Engineer: The surface this binder covers is a short helix with exposed tryptophan and valine side chains, followed by an acidic loop. It belongs to DNA polymerase III subunit chi from Burkholderiales.

The target sequence: MGKVEFHHGVGDKLSYACRLLRKAYKAGAKVVVTGDAATLRTLDKQLWVFDDQEFLPHVMAQPGQTVPPRQHDTPIWLSVDPDTAPGERGILINLGQEMPPGMARFERLFDIVSSAPDDRQLGRQRWKAYAAMGWQVQPHEVKE

The starting minibinder, 84 residues long: MREELYRKLKEAVKRASELKKSPEYDQEVRFGAFMEIFKYLYKLRRAGYIDKEIKRKVILLAYDGKYEEAYKIIDEYEKRVKSR

Modelled complex:
């Protein structure tokens, strides 16, 4: 049964995601990030310029794209469909407003909720759903 | 060492610009061309040969496929630091 790290009170989801991904990368973790296509496209671009000192290897898999096998070991994988990510990856980061597809494949889920009222409401709905599915939900209040 | 890295960076940007005109220019070719540009910017930055703001600007232009603008910025910056 998996664990959900529920991060709420976030000011800027993409900035927060970049910092979380840097921490995960430095820890040697392999991560999938999911959300809507526009959000992932923006994150992909931001990851190239986020940290002047650190190279954060990442790839964005487009729907229908065949990603070359040499990229399959990339530690940060951005996809609207986490089930298509190659290999074993322990962490899923949800930047979207819906329940993330394919979450059962992952040991840890990070669910990121901004301070916006609509996002908080949808986040609460996801929290209840995770708990109902038997996932262990651990809240983390973020003050940004 | 500085001159060689700048030469390789400018060659990578030129190559990316030429590839963009090719009928074979797809997302994989674009990504490969971008990675080559990123590699030399990273090396220049680690060596202290390029400002953080210039590196960021060139990365963003290259990501958007604006290779002529990227080349201009690189060339102008290189000339400016050579004249010091």
């Amino acid at each position: 049964m998996g664990k959900v790290e529920f991060h709420h009170g976030v000011g800027d989801k993409l900035s927060y995601a970049c910092r979380l991904l840097r921490k995960a990368y430095k820890a040697g973790a392999k991560v999938v990030v999911t959300g809507d296509a526009a959000t992932l496209r923006t994150l992909d671009k931001q990851l190239w310029v986020f940290d002047d000192q650190e190279f954060l290897p990442h790839v964005m898999a487009q729907p229908g794209q065949t990603v070359p096998p040499r990229q399959h070991d990339t530690p940060i994988w951005l996809s609207v469909d986490p089930d298509t990510a190659p290999g074993e990856r322990g962490i899923l980061i949800n930047l979207g407003q819906e329940m993330p597809p394919g979450m059962a494949r992952f040991e840890r889920l990070f669910d990121i909720v901004s301070s916006a009222p609509d996002d908080r409401q949808l986040g609460r709905q996801r929290w209840k759903a995770y708990a109902a599915m038997g996932w262990q939900v651990q809240p983390h209040e973020v003050k940004e | 060492m500085r001159e060689e890295l700048y030469r390789k960076l400018k060659e990578a940007v030129k190559r990316a610009s030429e590839l963009k005109k090719s009928p074979e220019y797809d997302q994989e070719v674009r990504f490969g061309a971008f990675m080559e540009i990123f590699k030399y910017l990273y090396k220049l930055r680690r060596a202290g040969y390029i400002d953080k703001e210039i590196k960021r600007k060139v990365i963003l232009l290259a990501y958007d496929g604006k290779y002529e603008e990227a080349y201009k910025i690189i060339d102008e910056y290189e000339k400016r630091v050579k004249s010091r």

How do they meet?

Analyst: Mainly through the binder's second and third helices, which surround target Trp48 and Val49 and reach the loop at Asp52 and Phe55. These structures are predictions, and every outcome is inferred from them without any measurement.

Engineer: The first step is F38W, in helix 2. What happens?

Analyst: Binder Phe38 rests against target Trp48 and Phe55. The mutation is predicted to be neutral, so the start remains the current lead. Tryptophan keeps both contacts and hydrogen-bonds to the backbone of target Trp48, suggesting that a larger ring fits but brings no net advantage.

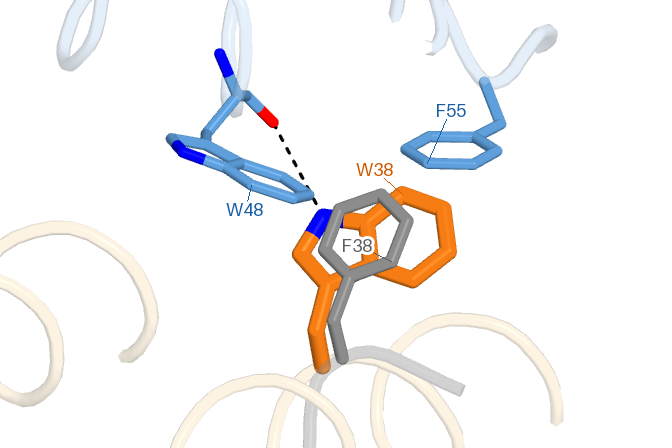
F38W beside target Trp48 and Phe55, with the old side chain gray, the new one orange and target residues blue. Dashes in these pictures mark polar contacts in a single prediction; the text counts only contacts that most of the models share.

Engineer: What about Q27F/R56W?

Analyst: Binder Gln27, in helix 2, grazes target Gln62 and Gln65, while binder Arg56, in helix 3, lies against target Val49. The pair ranks far lower and is dropped. The binder has no reliable placement, so the bulky rings may fit poorly, but neither can be singled out.

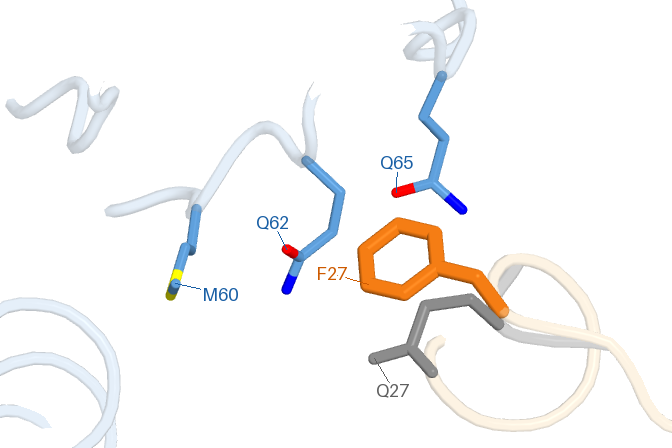
Q27F near target Met60, Gln62 and Gln65.

Engineer: How does R45K fare?

Analyst: Binder Arg45, in helix 2, lies against target Asp52 and forms a salt bridge with it. Lysine is inferior by the score. It only brushes target Asp52 and Gln53, and several contacts elsewhere disappear, although binder Lys52 gains a bridge to that aspartate. Charge alone apparently cannot replace arginine's reach and broad guanidinium group.

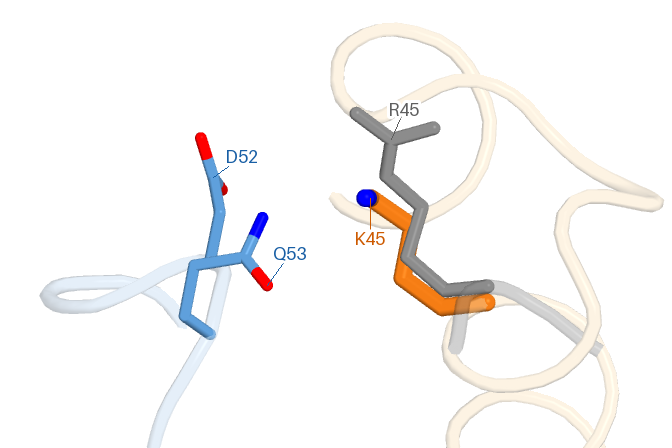
R45K with target Asp52 and Gln53.

Engineer: And L60Q/Y63F, in helix 3?

Analyst: Binder Leu60 covers target Lys45 and Val49. Binder Tyr63 touches target Asp44, Lys45 and Trp48, hydrogen-bonding to the aspartate. Together the mutations are predicted to impair binding severely, and the binder's position becomes uncertain. Making a hydrophobic contact polar and removing a bonding hydroxyl could each contribute.

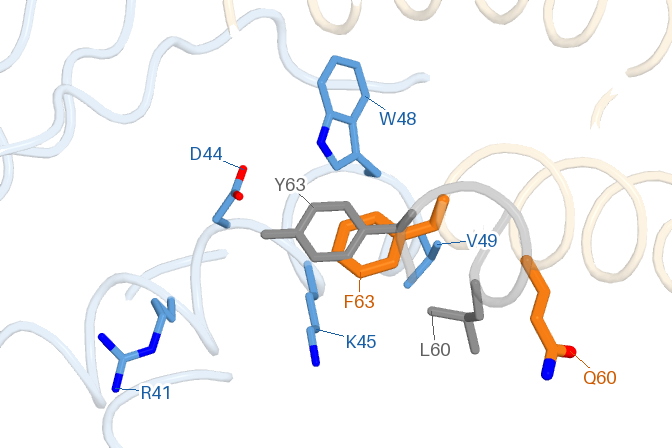
L60Q/Y63F among target Arg41, Asp44, Lys45, Trp48 and Val49.

Engineer: What does F38H do?

Analyst: It replaces the binder phenylalanine lying on target Trp48 and Phe55. The design ranks about level, leaving the current lead unchanged. Histidine keeps those contacts and bonds to the backbone of target Trp48. Binder Glu28 and Tyr42 gain polar contacts too, but the cost of burying a more polar ring may offset them.

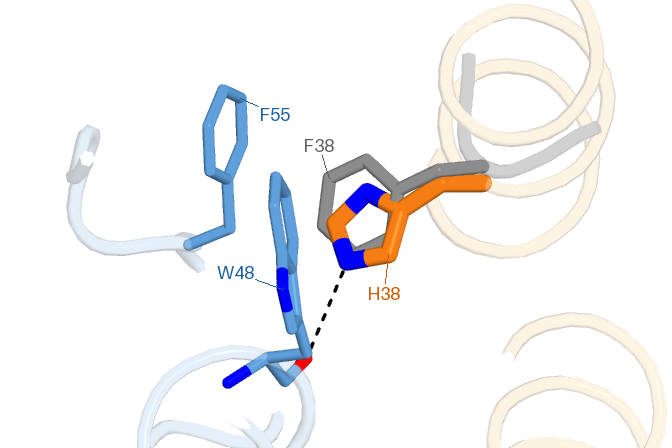
F38H against target Trp48 and Phe55.

Engineer: What comes of I59L?

Analyst: Binder Ile59, in helix 3, sits on target Val49. Leucine is predicted to be deleterious. It still touches that valine, while binder Phe31 loses target Gln71 and binder Glu28 gains a salt bridge to target Arg70. These contacts do not clearly explain the result, though side-chain branching may matter.

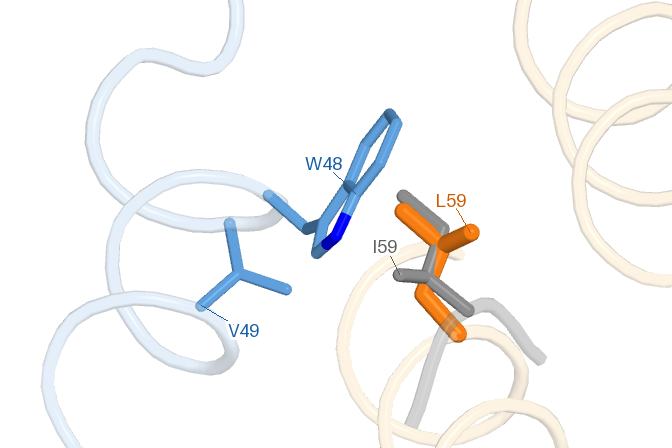
I59L beside target Trp48 and Val49.

Engineer: How about F38Y/R45F?

Analyst: Binder Phe38 meets target Trp48 and Phe55, and binder Arg45 pairs with target Asp52. This combination ranks lower and is set aside. Tyrosine keeps the aromatic contacts, while phenylalanine touches the aspartate without balancing its charge. Binder Arg56 gains a bridge to that aspartate, but binder Lys55 loses its bond to the backbone there. Losing the original arginine is a plausible cause.

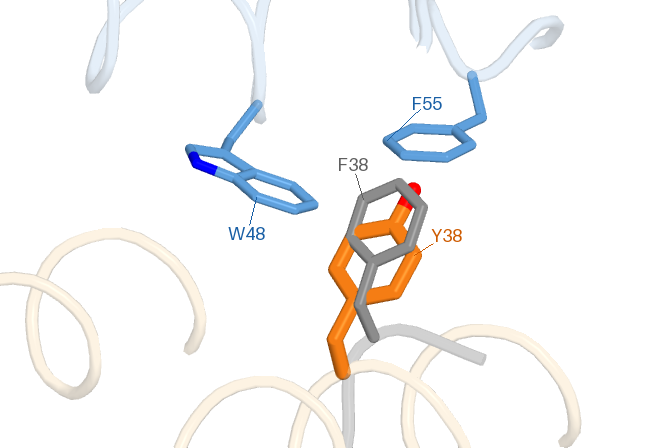
F38Y with target Trp48 and Phe55.

Engineer: And F38Y alone?

Analyst: The starting contacts are again binder Phe38 on target Trp48 and Phe55. Tyrosine is predicted to improve binding, and this design becomes the current lead. It touches the same partners, so the contacts do not explain the gain. The comparison does point to R45F as the liability in the previous step.

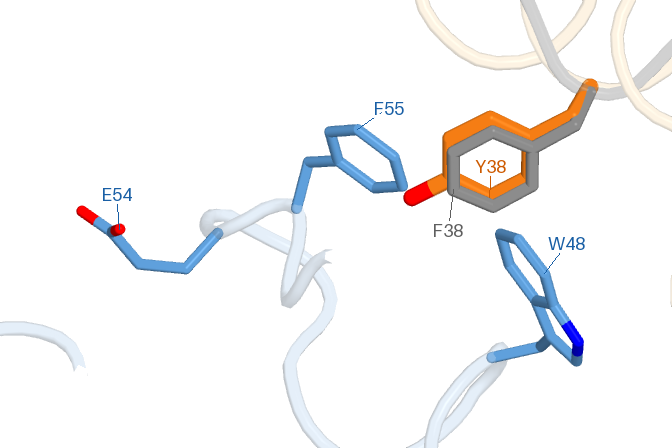
F38Y near target Trp48, Glu54 and Phe55.

Engineer: With that carried forward, what does Q27N/I59M do?

Analyst: Binder Gln27 now touches target Gln62 and hydrogen-bonds to target Gln65, and binder Ile59 rests on target Val49. By the score the pair is far inferior, and no dependable arrangement emerges. The shorter amide may miss its partner, or flexible methionine may fit the valine poorly; the effects cannot be separated.

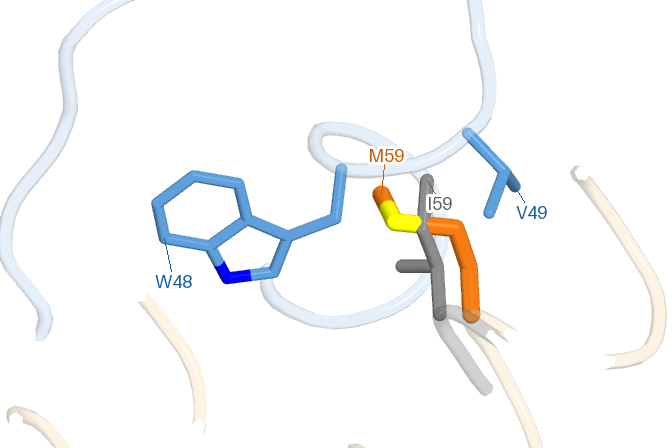
I59M next to target Trp48 and Val49.

Engineer: What about A47K?

Analyst: Binder Ala47, in helix 2, has no consistent contact with the target. The mutation is predicted to be neutral and is not kept. Lysine finds no partner either, which probably explains the tolerance, although binder Gln27 loses its bond to target Gln65.

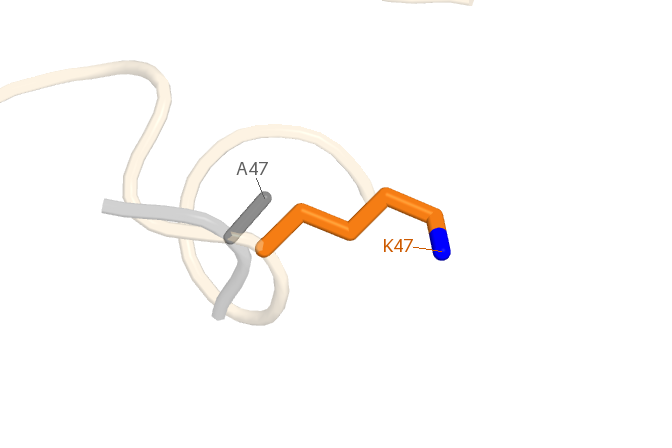
A47K, with no target residue near enough to be drawn.

Engineer: How does R45G compare?

Analyst: Binder Arg45 still holds its salt bridge to target Asp52. Glycine ranks far lower. It makes no lasting target contact, and a new bridge from binder Arg56 to the aspartate apparently cannot compensate. Glycine may also destabilize the helix.

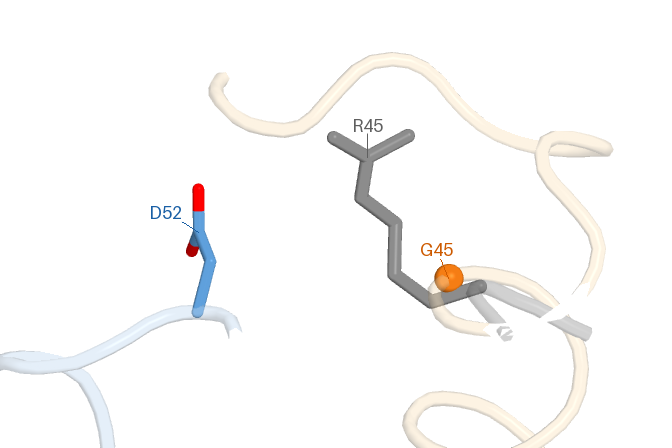
R45G opposite target Asp52.

Engineer: And K55W, in helix 3?

Analyst: Binder Lys55 forms both a salt bridge and a backbone hydrogen bond with target Asp52. Tryptophan is superior by the score and joins F38Y in the current lead. Its ring lies against target Val49 and Asp52. Binder Tyr38 and Tyr42 gain hydrogen bonds to the target backbone at Trp48 and Asp51, respectively. Broader packing and these bonds seem to outweigh losing the lysine's interactions, along with contacts to target Gln65 and Asp44.

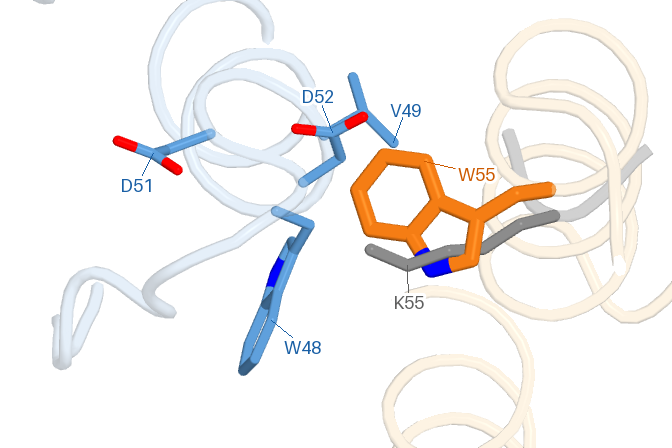
K55W amid target Trp48, Val49, Asp51 and Asp52.

Engineer: What happens with R46K/R56A?

Analyst: Binder Arg46, in helix 2, bonds to the backbone of target Gln53, and binder Arg56 touches target Val49. The pair is predicted to be beneficial, and both enter the current lead. Lysine keeps the bond and adds packing against the glutamine, alanine still reaches the valine, and binder Tyr63 settles back against target Asp44. The fit may be closer, but neither mutation can take the credit alone.

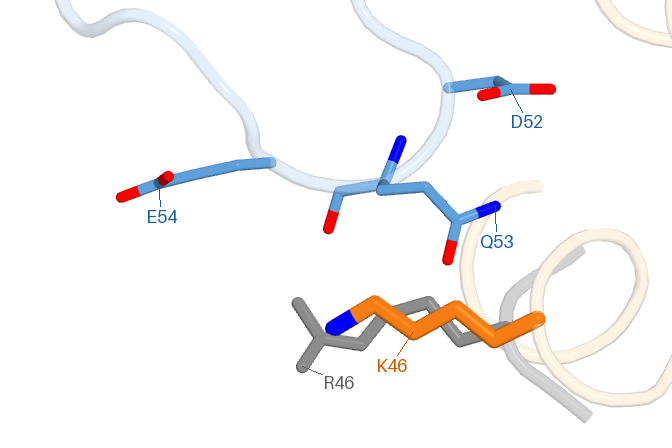
R46K alongside target Asp52, Gln53 and Glu54.

Engineer: What does Q27M change?

Analyst: Binder Gln27 now only skims target Gln65. Methionine ranks about the same and is not adopted. It has no persistent target contact, suggesting that this edge position contributes little to the current lead.

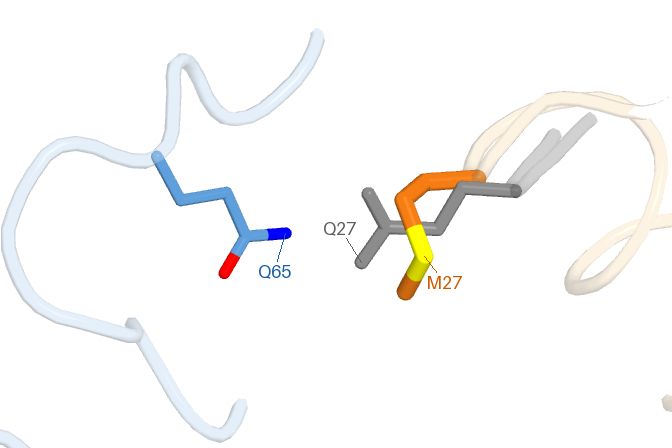
Q27M near target Gln65.

Engineer: And Y42F, in helix 2?

Analyst: Binder Tyr42 lies along the target loop from Asp52 to Phe55 and bonds to the backbone of target Asp51. The predicted effect is neutral, so tyrosine stays. Phenylalanine loses the bond but keeps the packing, which suggests the ring matters more than its hydroxyl.

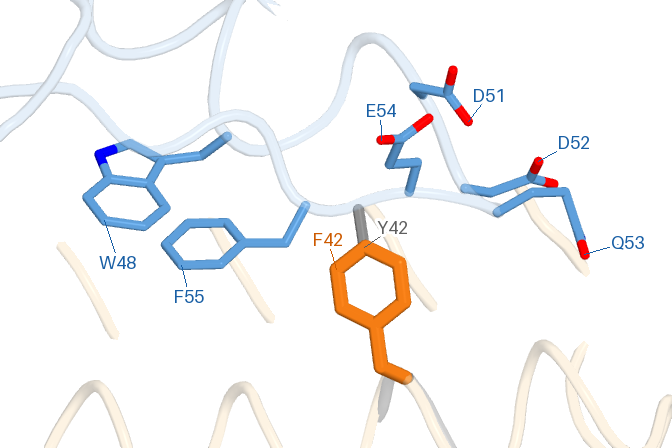
Y42F with target Trp48 and the loop from Asp51 to Phe55.

Engineer: How does F31L/A56S fare?

Analyst: Binder Phe31, in helix 2, contacts target Trp48, and binder Ala56 contacts target Val49. This step is predicted to impair binding. Leucine leaves the tryptophan and merely grazes target Gln71, while serine stays on the valine. Binder Met35 also loses target Phe55. Either reduced aromatic cover or a hydroxyl against a hydrophobic surface could be responsible.

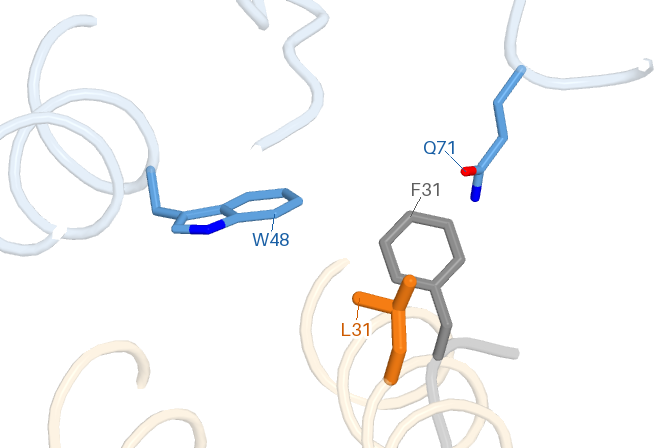
F31L with target Trp48 and Gln71.

Engineer: What about F34V?

Analyst: Binder Phe34, in helix 2, also presses against target Trp48. Valine is predicted to be strongly deleterious. It loses steady contact with the target, binder Phe31 comes off the tryptophan, and binder Tyr38 loses its backbone bond there, though binder Tyr42 gains one. The large ring probably supports the whole aromatic cluster.

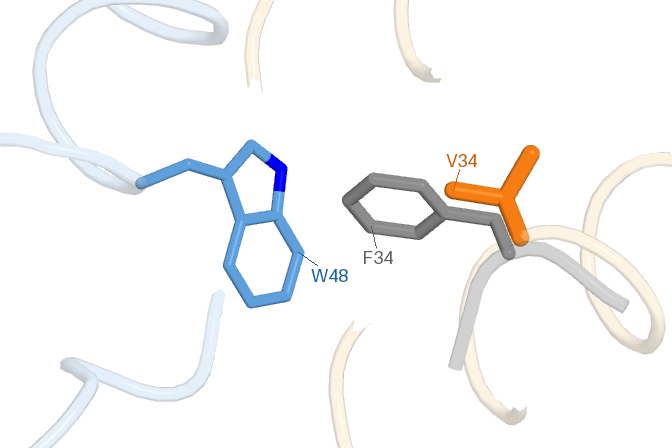
F34V facing target Trp48.

Engineer: And R45Q?

Analyst: Binder Arg45 supplies packing and a salt bridge at target Asp52. Glutamine ranks lower, so arginine stays. The amide touches the aspartate and hydrogen-bonds to it, but carries no charge. Taken with lysine, phenylalanine and glycine, this suggests that the site favors arginine's charge and shape together.

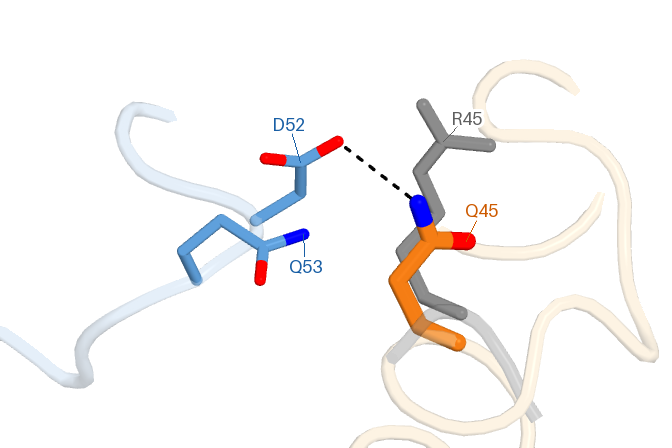
R45Q beside target Asp52 and Gln53.

Engineer: Which design is best overall?

Analyst: The one carrying F38Y/R46K/K55W/R56A, which ranks far higher than the start.

Its sequence: MREELYRKLKEAVKRASELKKSPEYDQEVRFGAFMEIYKYLYKLRKAGYIDKEIWAKVILLAYDGKYEEAYKIIDEYEKRVKSR

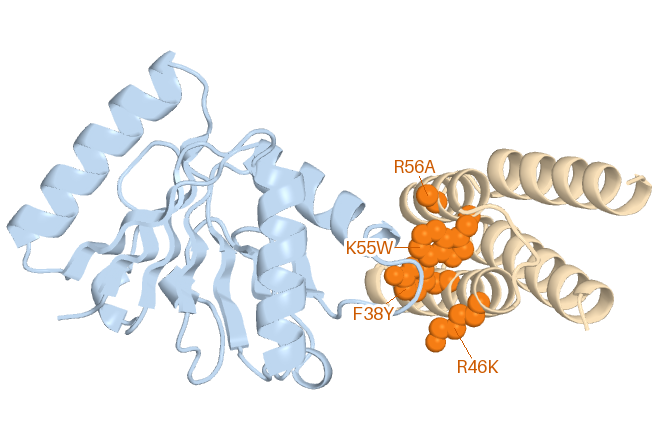
The whole final complex, with the target pale blue, the binder pale orange and the side chains of F38Y/R46K/K55W/R56A as orange spheres.

Engineer: So what does this target want from a binder?

Analyst: The predictions favor an aromatic cluster around target Trp48 and Phe55, built from binder Phe31, Phe34 and Tyr38, with Met35 alongside. Tyrosine is the preferred ring among those tried at binder position 38, whereas tyrosine and phenylalanine serve about equally at 42.

At target Asp52 they favor binder Arg45, with Trp55 spanning the aspartate and target Val49, so an acidic loop need not be met by positive charge everywhere. Binder Ile59 and Leu60 also cover that valine, and alanine suffices at binder position 56 when accompanied by Lys46. Binder Tyr63 and Asp64 provide polar partners for target Asp44 and Lys45, though their individual value is untested.

The predictions argue against shrinking binder Phe34, replacing binder Arg45 even with lysine, or exchanging binder Ile59 for leucine. With less certainty about the cause, they also disfavor the paired bulky rings at binder positions 27 and 56, and the joint loss of binder Leu60 and the Tyr63 hydroxyl.